# Side-chain replacements in a minibinder for a Roizmanbacteria endonuclease

The target is an endonuclease from Candidatus Roizmanbacteria, possibly a single domain of it.

Target sequence: MHYFYILRCSGNSLYCGQTTSIGRRIKEHNEDPKKSARYTWGRRPVRLVYFEEYKTLSDVLKRELEVKSWTKKKKELLVESWKAGKK

Starting binder sequence: MKKYKVNDFLVTVERKDDNYILYFFNELDETAARITLDLDKDVSEEEVEAKIKERLKALAEIFGLSDDLEFERLN

Co-folded model of the target and the binder:
Amino acid sequence: MHYFYILRCSGNSLYCGQTTSIGRRIKEHNEDPKKSARYTWGRRPVRLVYFEEYKTLSDVLKRELEVKSWTKKKKELLVESWKAGKK
Amino acid sequence: MKKYKVNDFLVTVERKDDNYILYFFNELDETAARITLDLDKDVSEEEVEAKIKERLKALAEIFGLSDDLEFERLN
Repeated sequence: MHYFYILRCSGNSLYCGQTTSIGRRIKEHNEDPKKSARYTWGRRPVRLVYFEEYKTLSDVLKRELEVKSWTKKKKELLVESWKAGKK
Repeated sequence: MKKYKVNDFLVTVERKDDNYILYFFNELDETAARITLDLDKDVSEEEVEAKIKERLKALAEIFGLSDDLEFERLN
């Protein structure tokens, strides 16, 4: 299983990526300077706020590329998308 | 759309094309997720509920779940 994910960084910015293991990847971002990303390492702590599940690497890579091109406002709307079903 | 509360999760189920889409929100840590299920389009509500439980348990480490699930239909 492949995951697209969005992290909330310190300073309230968002970072998105993909992984096969969300738990491992979040730990790497926060605790391992060699396996983290430059963006997230300088903005620790980071926390998971949103994820999606995909069966194939091809699909999750397409999704990651798509969302990375979005404005912060559009990424925030995705993080909040669960609210559309709230009522 | 069918809505459930499972422990501290709000779960909304949307039927779209040949898929069920689950929207999870964890009220304790505010993590959200969107998960697509491959189910036959004429499955019972009980089958959908069983899949919600299965997915929550499979993602227990991410969701921070205990072993016991308290499942409630909201509509």

All structures and binding effects described here are predicted by computation, and none is measured in a laboratory.

## Round 1

Replacing the binder's Lys3 with Arg and Arg34 with Ile is predicted to be strongly deleterious. In the starting design, Lys3 hydrogen-bonds to the backbone of target Gly85 and Lys86. Arg34 pairs its backbone with target Phe51 and lies against Tyr50 and Glu52, although the target's like-charged Arg63 is nearby. The variant has no reliable docked model, so the damage cannot be traced to either replacement.

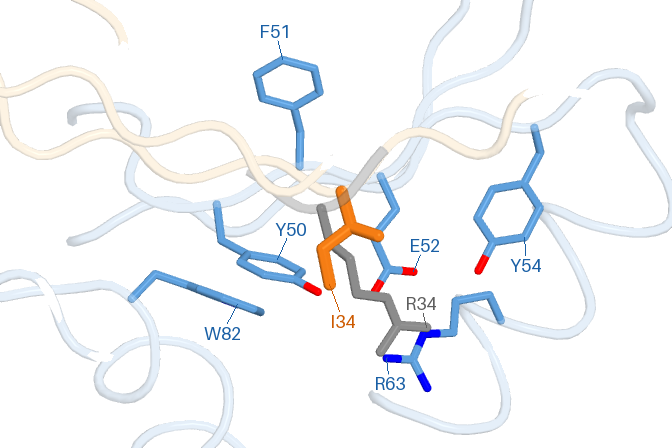
Arg34 to Ile near target Tyr50, Phe51, Glu52 and Arg63, with the old side chain gray, the new one orange and the target's residues blue. In every panel, a dashed line is a polar contact in that particular model; the text counts only contacts that most of the models share.

## Round 2

Phe9 to Val and Thr36 to Leu, both on binder strands, are together expected to help. Neither position touches the target consistently, before or after, so the contacts leave the gain unexplained. An effect on the binder's own sheet is possible. The incumbent, meaning the best design so far, now carries both replacements.

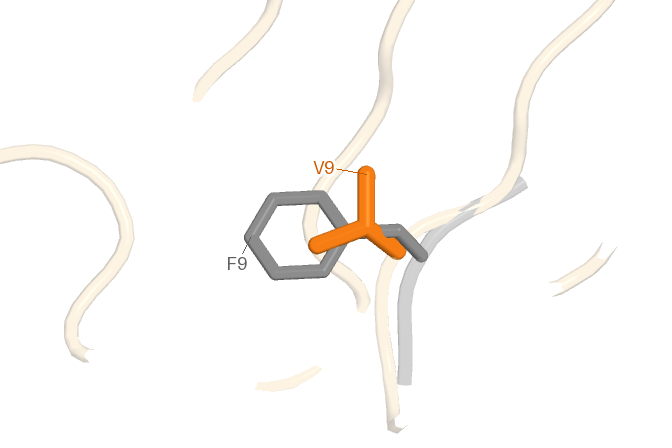
Phe9 to Val, with no target residue close enough to draw.

## Round 3

With binder Leu10 changed to Met and Ala33 to Leu, the predicted effect is severely deleterious. Leu10 only grazes target Trp82, while Ala33, on the fourth strand, sits against target Phe51. No dependable pose emerges for the variant. Leucine may overfill the space beside the aromatic ring, though methionine could also be responsible.

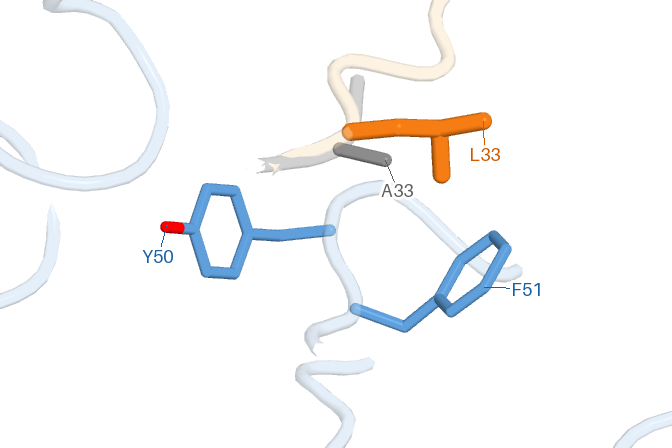
Ala33 to Leu beside target Tyr50 and Phe51.

## Round 4

The binder replacements Lys3 to Gln and Ala33 to Phe are expected to hurt badly. The incumbent reaches the backbone of target Gly85 through Lys3 and meets Phe51 through Ala33, but the variant cannot be placed with confidence. Crowding at position 33 is again plausible, with the shorter, uncharged side chain at position 3 as another suspect.

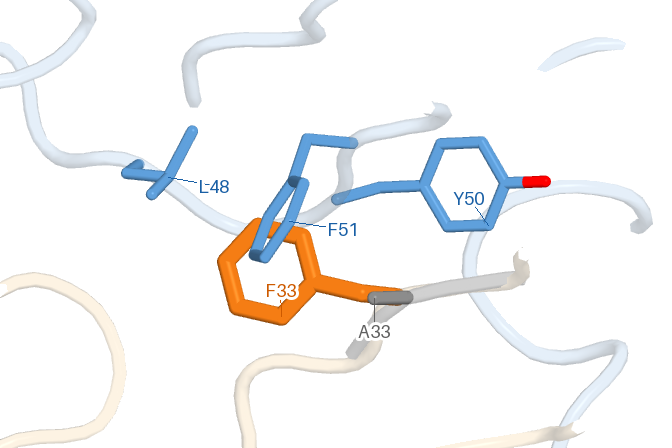
Ala33 to Phe, overlaid on the earlier design's pose, near target Leu48, Tyr50 and Phe51.

## Round 5

Changing Thr31 to Val and Ala32 to Gly on the binder's fourth strand is predicted to be highly deleterious. Valine keeps threonine's contacts with target Leu48 and Phe51 but, lacking a hydroxyl, loses the hydrogen bond to the Leu48 backbone. Glycine still pairs with the backbone of target Val49 and Phe51, yet has no methyl group to rest on Trp82. Strand pairing alone appears insufficient.

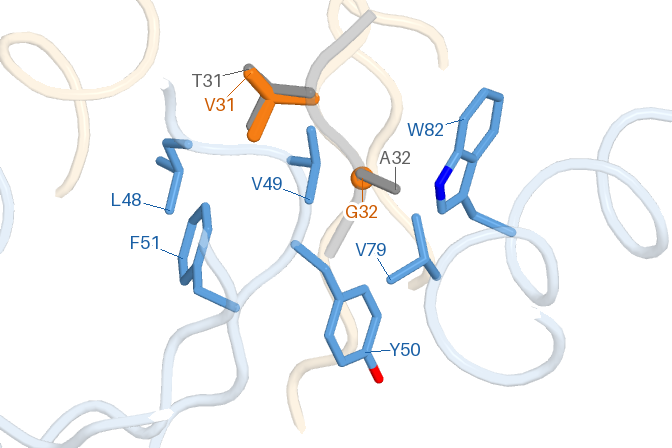
Thr31 to Val and Ala32 to Gly among target Leu48, Val49, Phe51 and Trp82.

## Round 6

Binder Thr31 to Lys, combined with Asp38 to Trp, is expected to hurt greatly. The replacements remove the threonine that bonds to target Leu48 and the loop aspartate that forms a salt bridge with target Lys55. A long, charged lysine may fit threonine's snug site poorly, but the variant's placement is too uncertain to tell.

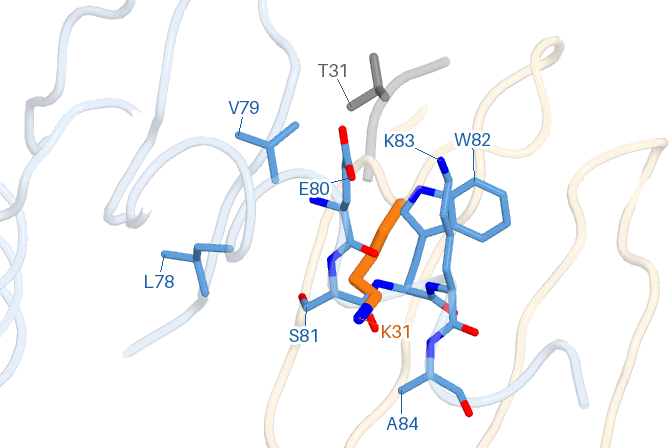
Thr31 to Lys, overlaid on the earlier design's pose, with target residues Leu78 through Ala84.

## Round 7

For binder Ala33 to Gly with Arg55 to His, the prediction is strongly deleterious. Glycine hardly reaches target Phe51, and binder Thr31 and Ile62 also leave that ring, although Ile35 gains contact with it. On the binder's first helix, the shorter, mostly uncharged histidine gives up arginine's salt bridge to target Glu53. Position 33 may need a side chain that is small without being absent.

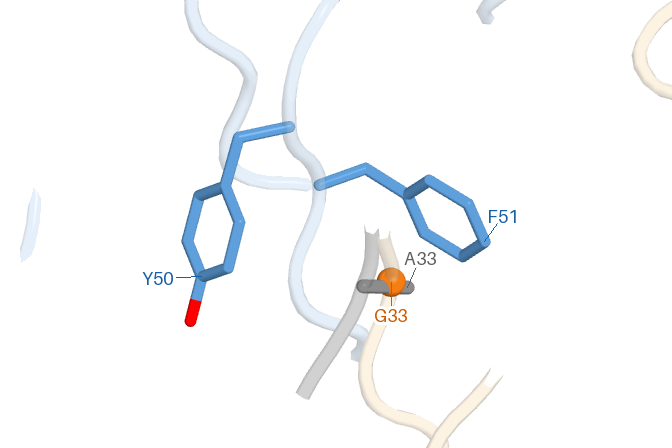
Ala33 to Gly beside target Tyr50 and Phe51.

## Round 8

Tyr23 to Phe and Leu59 to Ser in the binder are expected to hurt substantially. On the third strand, phenylalanine keeps the contact with target Trp82 but loses Ser81. On the first helix, serine trades leucine's contact with target Phe51 for a hydrogen bond to Glu53. An exposed polar bond is probably a poor substitute for nonpolar cover on the ring.

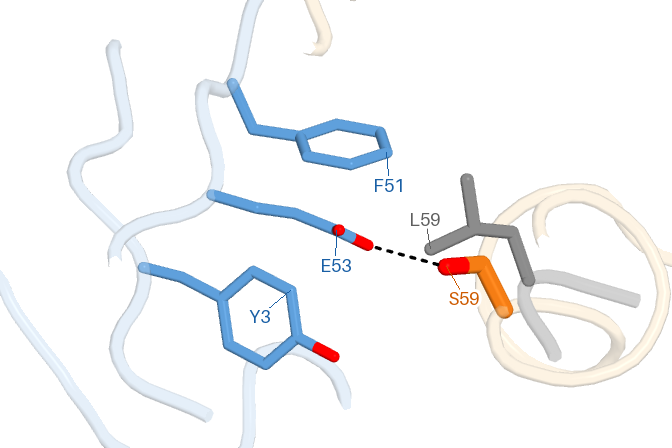
Leu59 to Ser near target Tyr3, Phe51 and Glu53.

## Round 9

Replacing binder Asp38 with Ala and Arg55 with Lys is predicted to be beneficial. Lysine preserves the salt bridge to target Glu53, whereas alanine abandons the one to target Lys55, which is evidently dispensable in this combination. Neither residue adds a contact, so the source of the gain is unclear. Both replacements join Val9 and Leu36 in the incumbent.

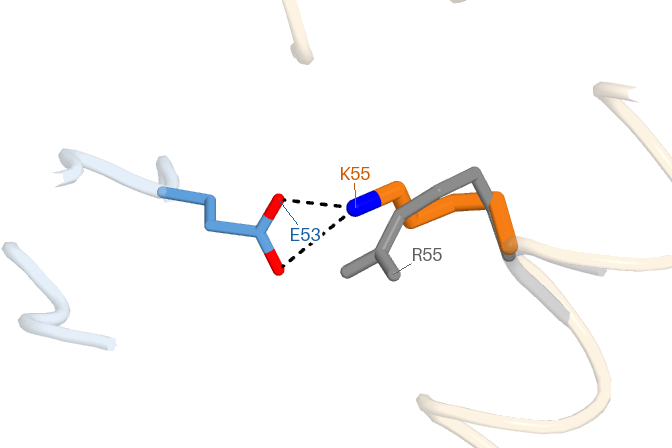
Arg55 to Lys opposite target Glu53.

## Round 10

The binder's Lys3 to Arg and Phe25 to Leu are expected to hurt considerably. In the current incumbent, Lys3 bonds to the backbone of target Gly85, Lys86 and Lys87. Arginine holds no lasting contact there, suggesting that charge alone is not enough. Leu25 meets target Lys83 instead of Trp82, and binder Met1 leaves Gly85, while Arg34 gains contact with Glu52.

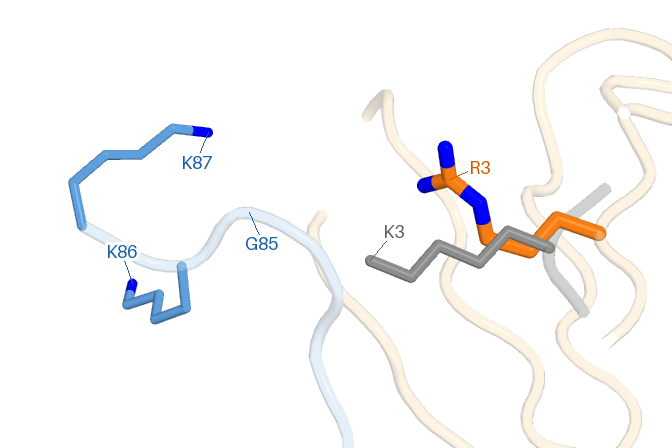
Lys3 to Arg near target Gly85, Lys86 and Lys87.

## Round 11

A strongly deleterious effect is predicted for binder Leu10 to Met with Lys55 to Pro. The variant yields no trustworthy complex. Proline cannot form the salt bridge to target Glu53 and tends to disrupt helices, making it a natural suspect. However, Met10, which replaces a light touch on target Trp82, is also present in round 3's unfavorable variant.

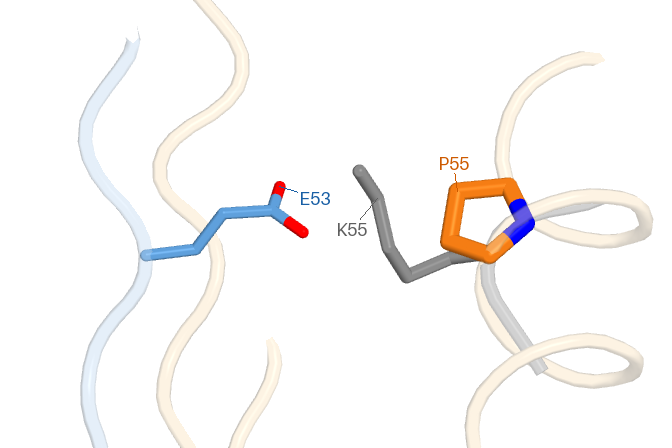
Lys55 to Pro, overlaid on the earlier design's pose, opposite target Glu53.

## Round 12

Binder Ala32 to Ser and Ala58 to Lys are predicted to be roughly neutral. Serine retains the strand pairing and the contact with target Trp82, and adds hydrogen bonds to the backbone of Val49 and Val79. These may merely repay the cost of taking its hydroxyl out of water. Position 58, on the first helix, has no stable target contact with either residue. The incumbent keeps both alanines.

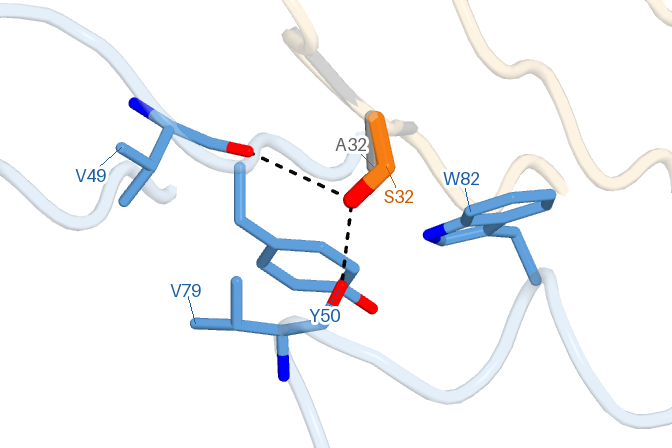
Ala32 to Ser among target Val49, Tyr50, Val79 and Trp82.

## Round 13

On the binder's second strand, Leu10 to Tyr and Thr12 to Ala are expected to hurt sharply. Tyrosine loses even leucine's faint contact with target Trp82, and alanine lacks threonine's contact with Gly85. Together they appear to loosen the binder's hold on the target's C-terminal helix.

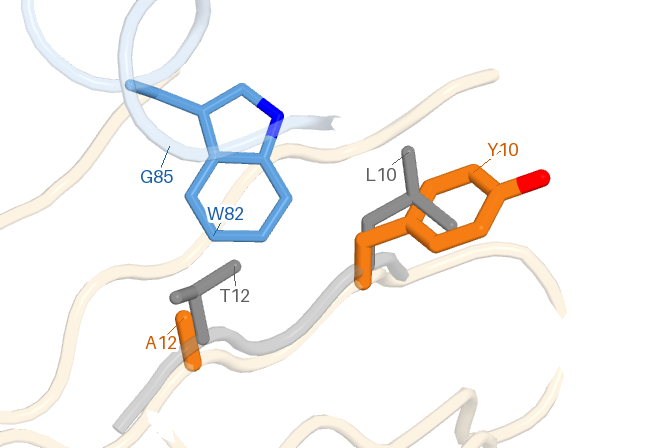
Leu10 to Tyr and Thr12 to Ala near target Trp82 and Gly85.

## Round 14

Pairing binder Lys3 to Arg with Ala32 to Val is predicted to be very deleterious. Arginine only brushes target Lys86 and makes none of lysine's backbone hydrogen bonds. Valine touches target Tyr50 as well as Trp82, but its backbone stays paired only with Phe51, losing Val49. Its branched side chain may wedge the strands apart.

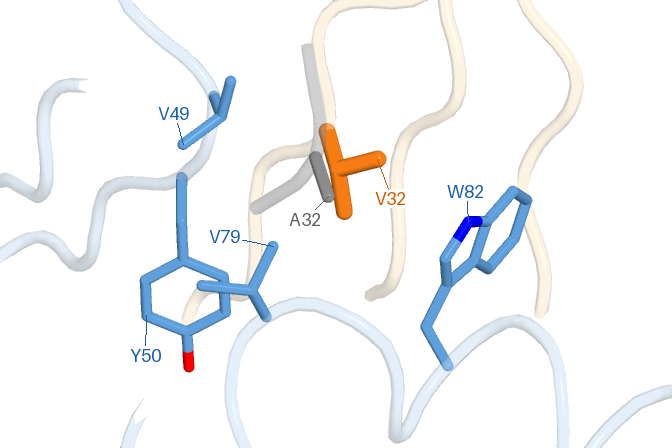
Ala32 to Val among target Val49, Tyr50, Val79 and Trp82.

## Round 15

Binder Thr31 to Val and Leu59 to Phe are expected to hurt markedly. Valine again lacks the hydrogen bond to target Leu48. Phenylalanine reaches target Tyr3 in addition to Phe51, but binder Met1 loses Gly85 and Tyr23 loses Trp82. The larger ring may shift the binder, gaining contact on one side at the expense of the other.

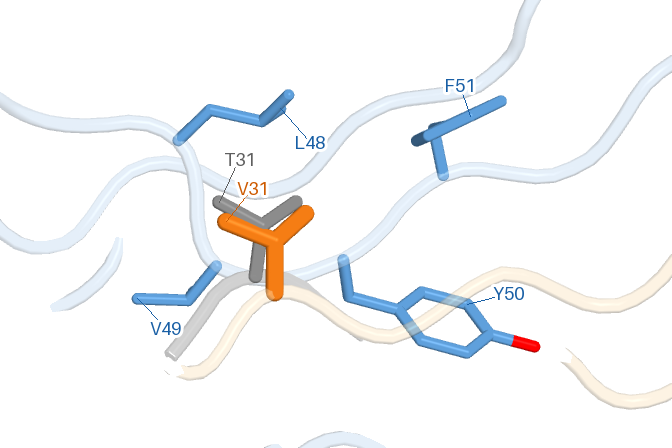
Thr31 to Val beside target Leu48, Val49, Tyr50 and Phe51.

## Round 16

Thr31 to Val and Ala32 to Gly, now made in the binder carrying Ala38 and Lys55, are predicted to be heavily deleterious. As in round 5, the strands remain paired while the hydrogen bond to target Leu48 and position 32's contact with Trp82 disappear. The repetition strengthens the case against the pair without separating their effects.

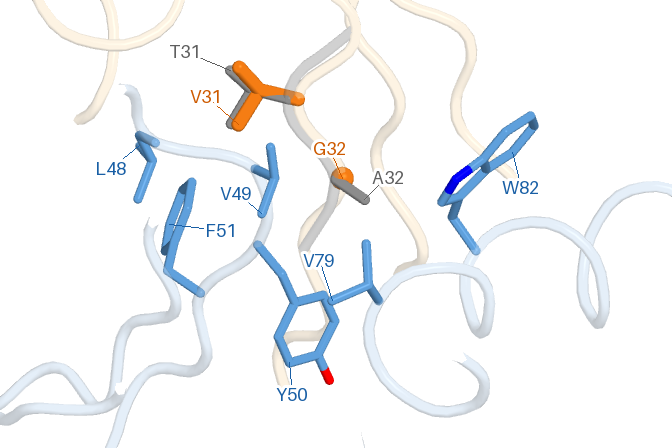
Thr31 to Val and Ala32 to Gly with target Leu48, Val49, Phe51 and Trp82.

## Round 17

Changing binder Leu10 to Phe and Glu30 to Gln is expected to hurt a great deal. Phenylalanine finds no steady partner, and glutamine exchanges a glancing contact with target Arg47 for one with Lys83, still skimming Val49. The larger losses lie elsewhere: binder Met1 and Lys3 lose their contact and hydrogen bond, respectively, with Gly85, and Phe25 leaves Trp82. Arg34's added contact with target Glu52 apparently cannot compensate.

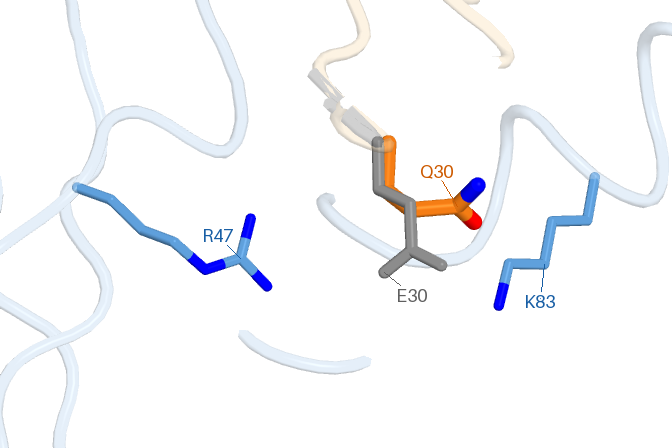
Glu30 to Gln near target Arg47 and Lys83.

## Round 18

Leu10 to Phe and Leu59 to Tyr give a binder in which the predicted effect is strongly deleterious. Phe10 now leans on target Lys86. Tyr59 touches target Tyr3 and Phe51 and hydrogen-bonds to Tyr3 and Glu53, while the only loss elsewhere is binder Met1's contact with Gly85. These contacts do not explain so large a penalty, though strain from the bulky rings is possible.

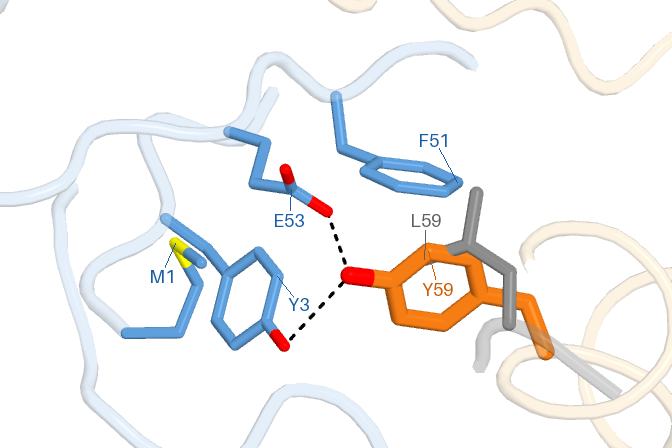
Leu59 to Tyr near target Tyr3, Phe51 and Glu53.

## Round 19

Binder Glu30 to Gln with Ala32 to Lys is expected to hurt, though less severely. Glutamine loses the marginal contact with target Arg47. Lysine preserves the strand pairing and the Trp82 contact, touches Lys83 and bonds to the Val79 backbone, perhaps because its unbranched chain can thread outward. Binder Leu59 gains target Tyr3, but Met1's contact and Lys3's hydrogen bond with Gly85 are lost.

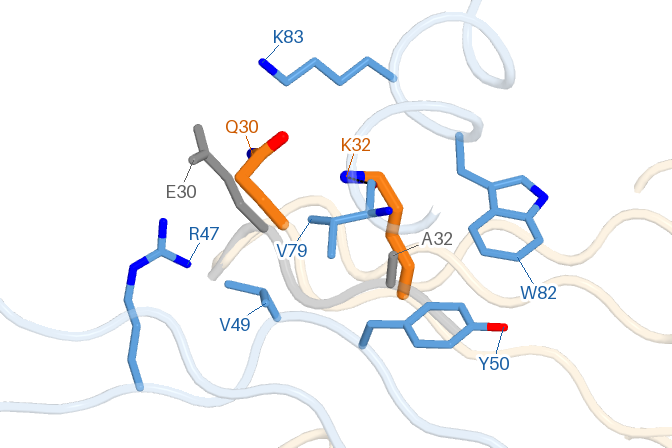
Glu30 to Gln and Ala32 to Lys near target Arg47, Val79, Trp82 and Lys83.

## The final design

The best design overall is the incumbent from round 9, carrying Phe9 to Val, Thr36 to Leu, Asp38 to Ala and Arg55 to Lys. It is predicted to be far better than the start, and its interface is modelled with confidence.

Final binder sequence: MKKYKVNDVLVTVERKDDNYILYFFNELDETAARILLALDKDVSEEEVEAKIKEKLKALAEIFGLSDDLEFERLN

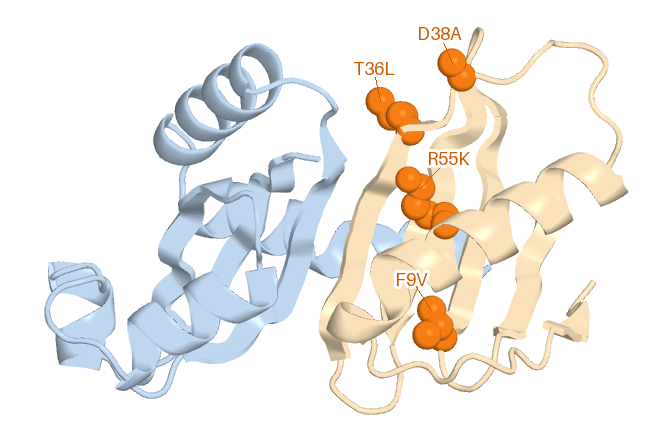
The final complex, with the target pale blue, the binder pale orange and the side chains that differ from the start shown as orange spheres.

## What the target wants from a binder

Because every round combines replacements, preferences at single positions are inferences. The predictions favor a binder strand that pairs with the backbone of target Val49 and Phe51 through positions 32 and 34. Along that strand, they favor threonine at 31 for its hydrogen bond to Leu48, alanine or serine at 32 against Trp82, and alanine at 33 against Phe51.

Target Phe51 is best served by nonpolar cover from binder Leu59, Ile62 and Phe63, and Trp82 by the aromatic Tyr23 and Phe25. At the edges, the predictions favor Lys3 for the target's C-terminal backbone, Met1 and Thr12 beside Gly85, and a positive side chain at binder position 55 facing Glu53.

They disfavor glycine or bulk at binder positions 32 and 33, loss of the hydroxyl at 31, arginine or glutamine at 3, and the tested substitutes for Leu10 and Leu59. Extra hydrogen bonds do not in themselves bring a predicted gain. Both beneficial rounds leave the central contacts intact and change residues at the margin of the interface or away from it.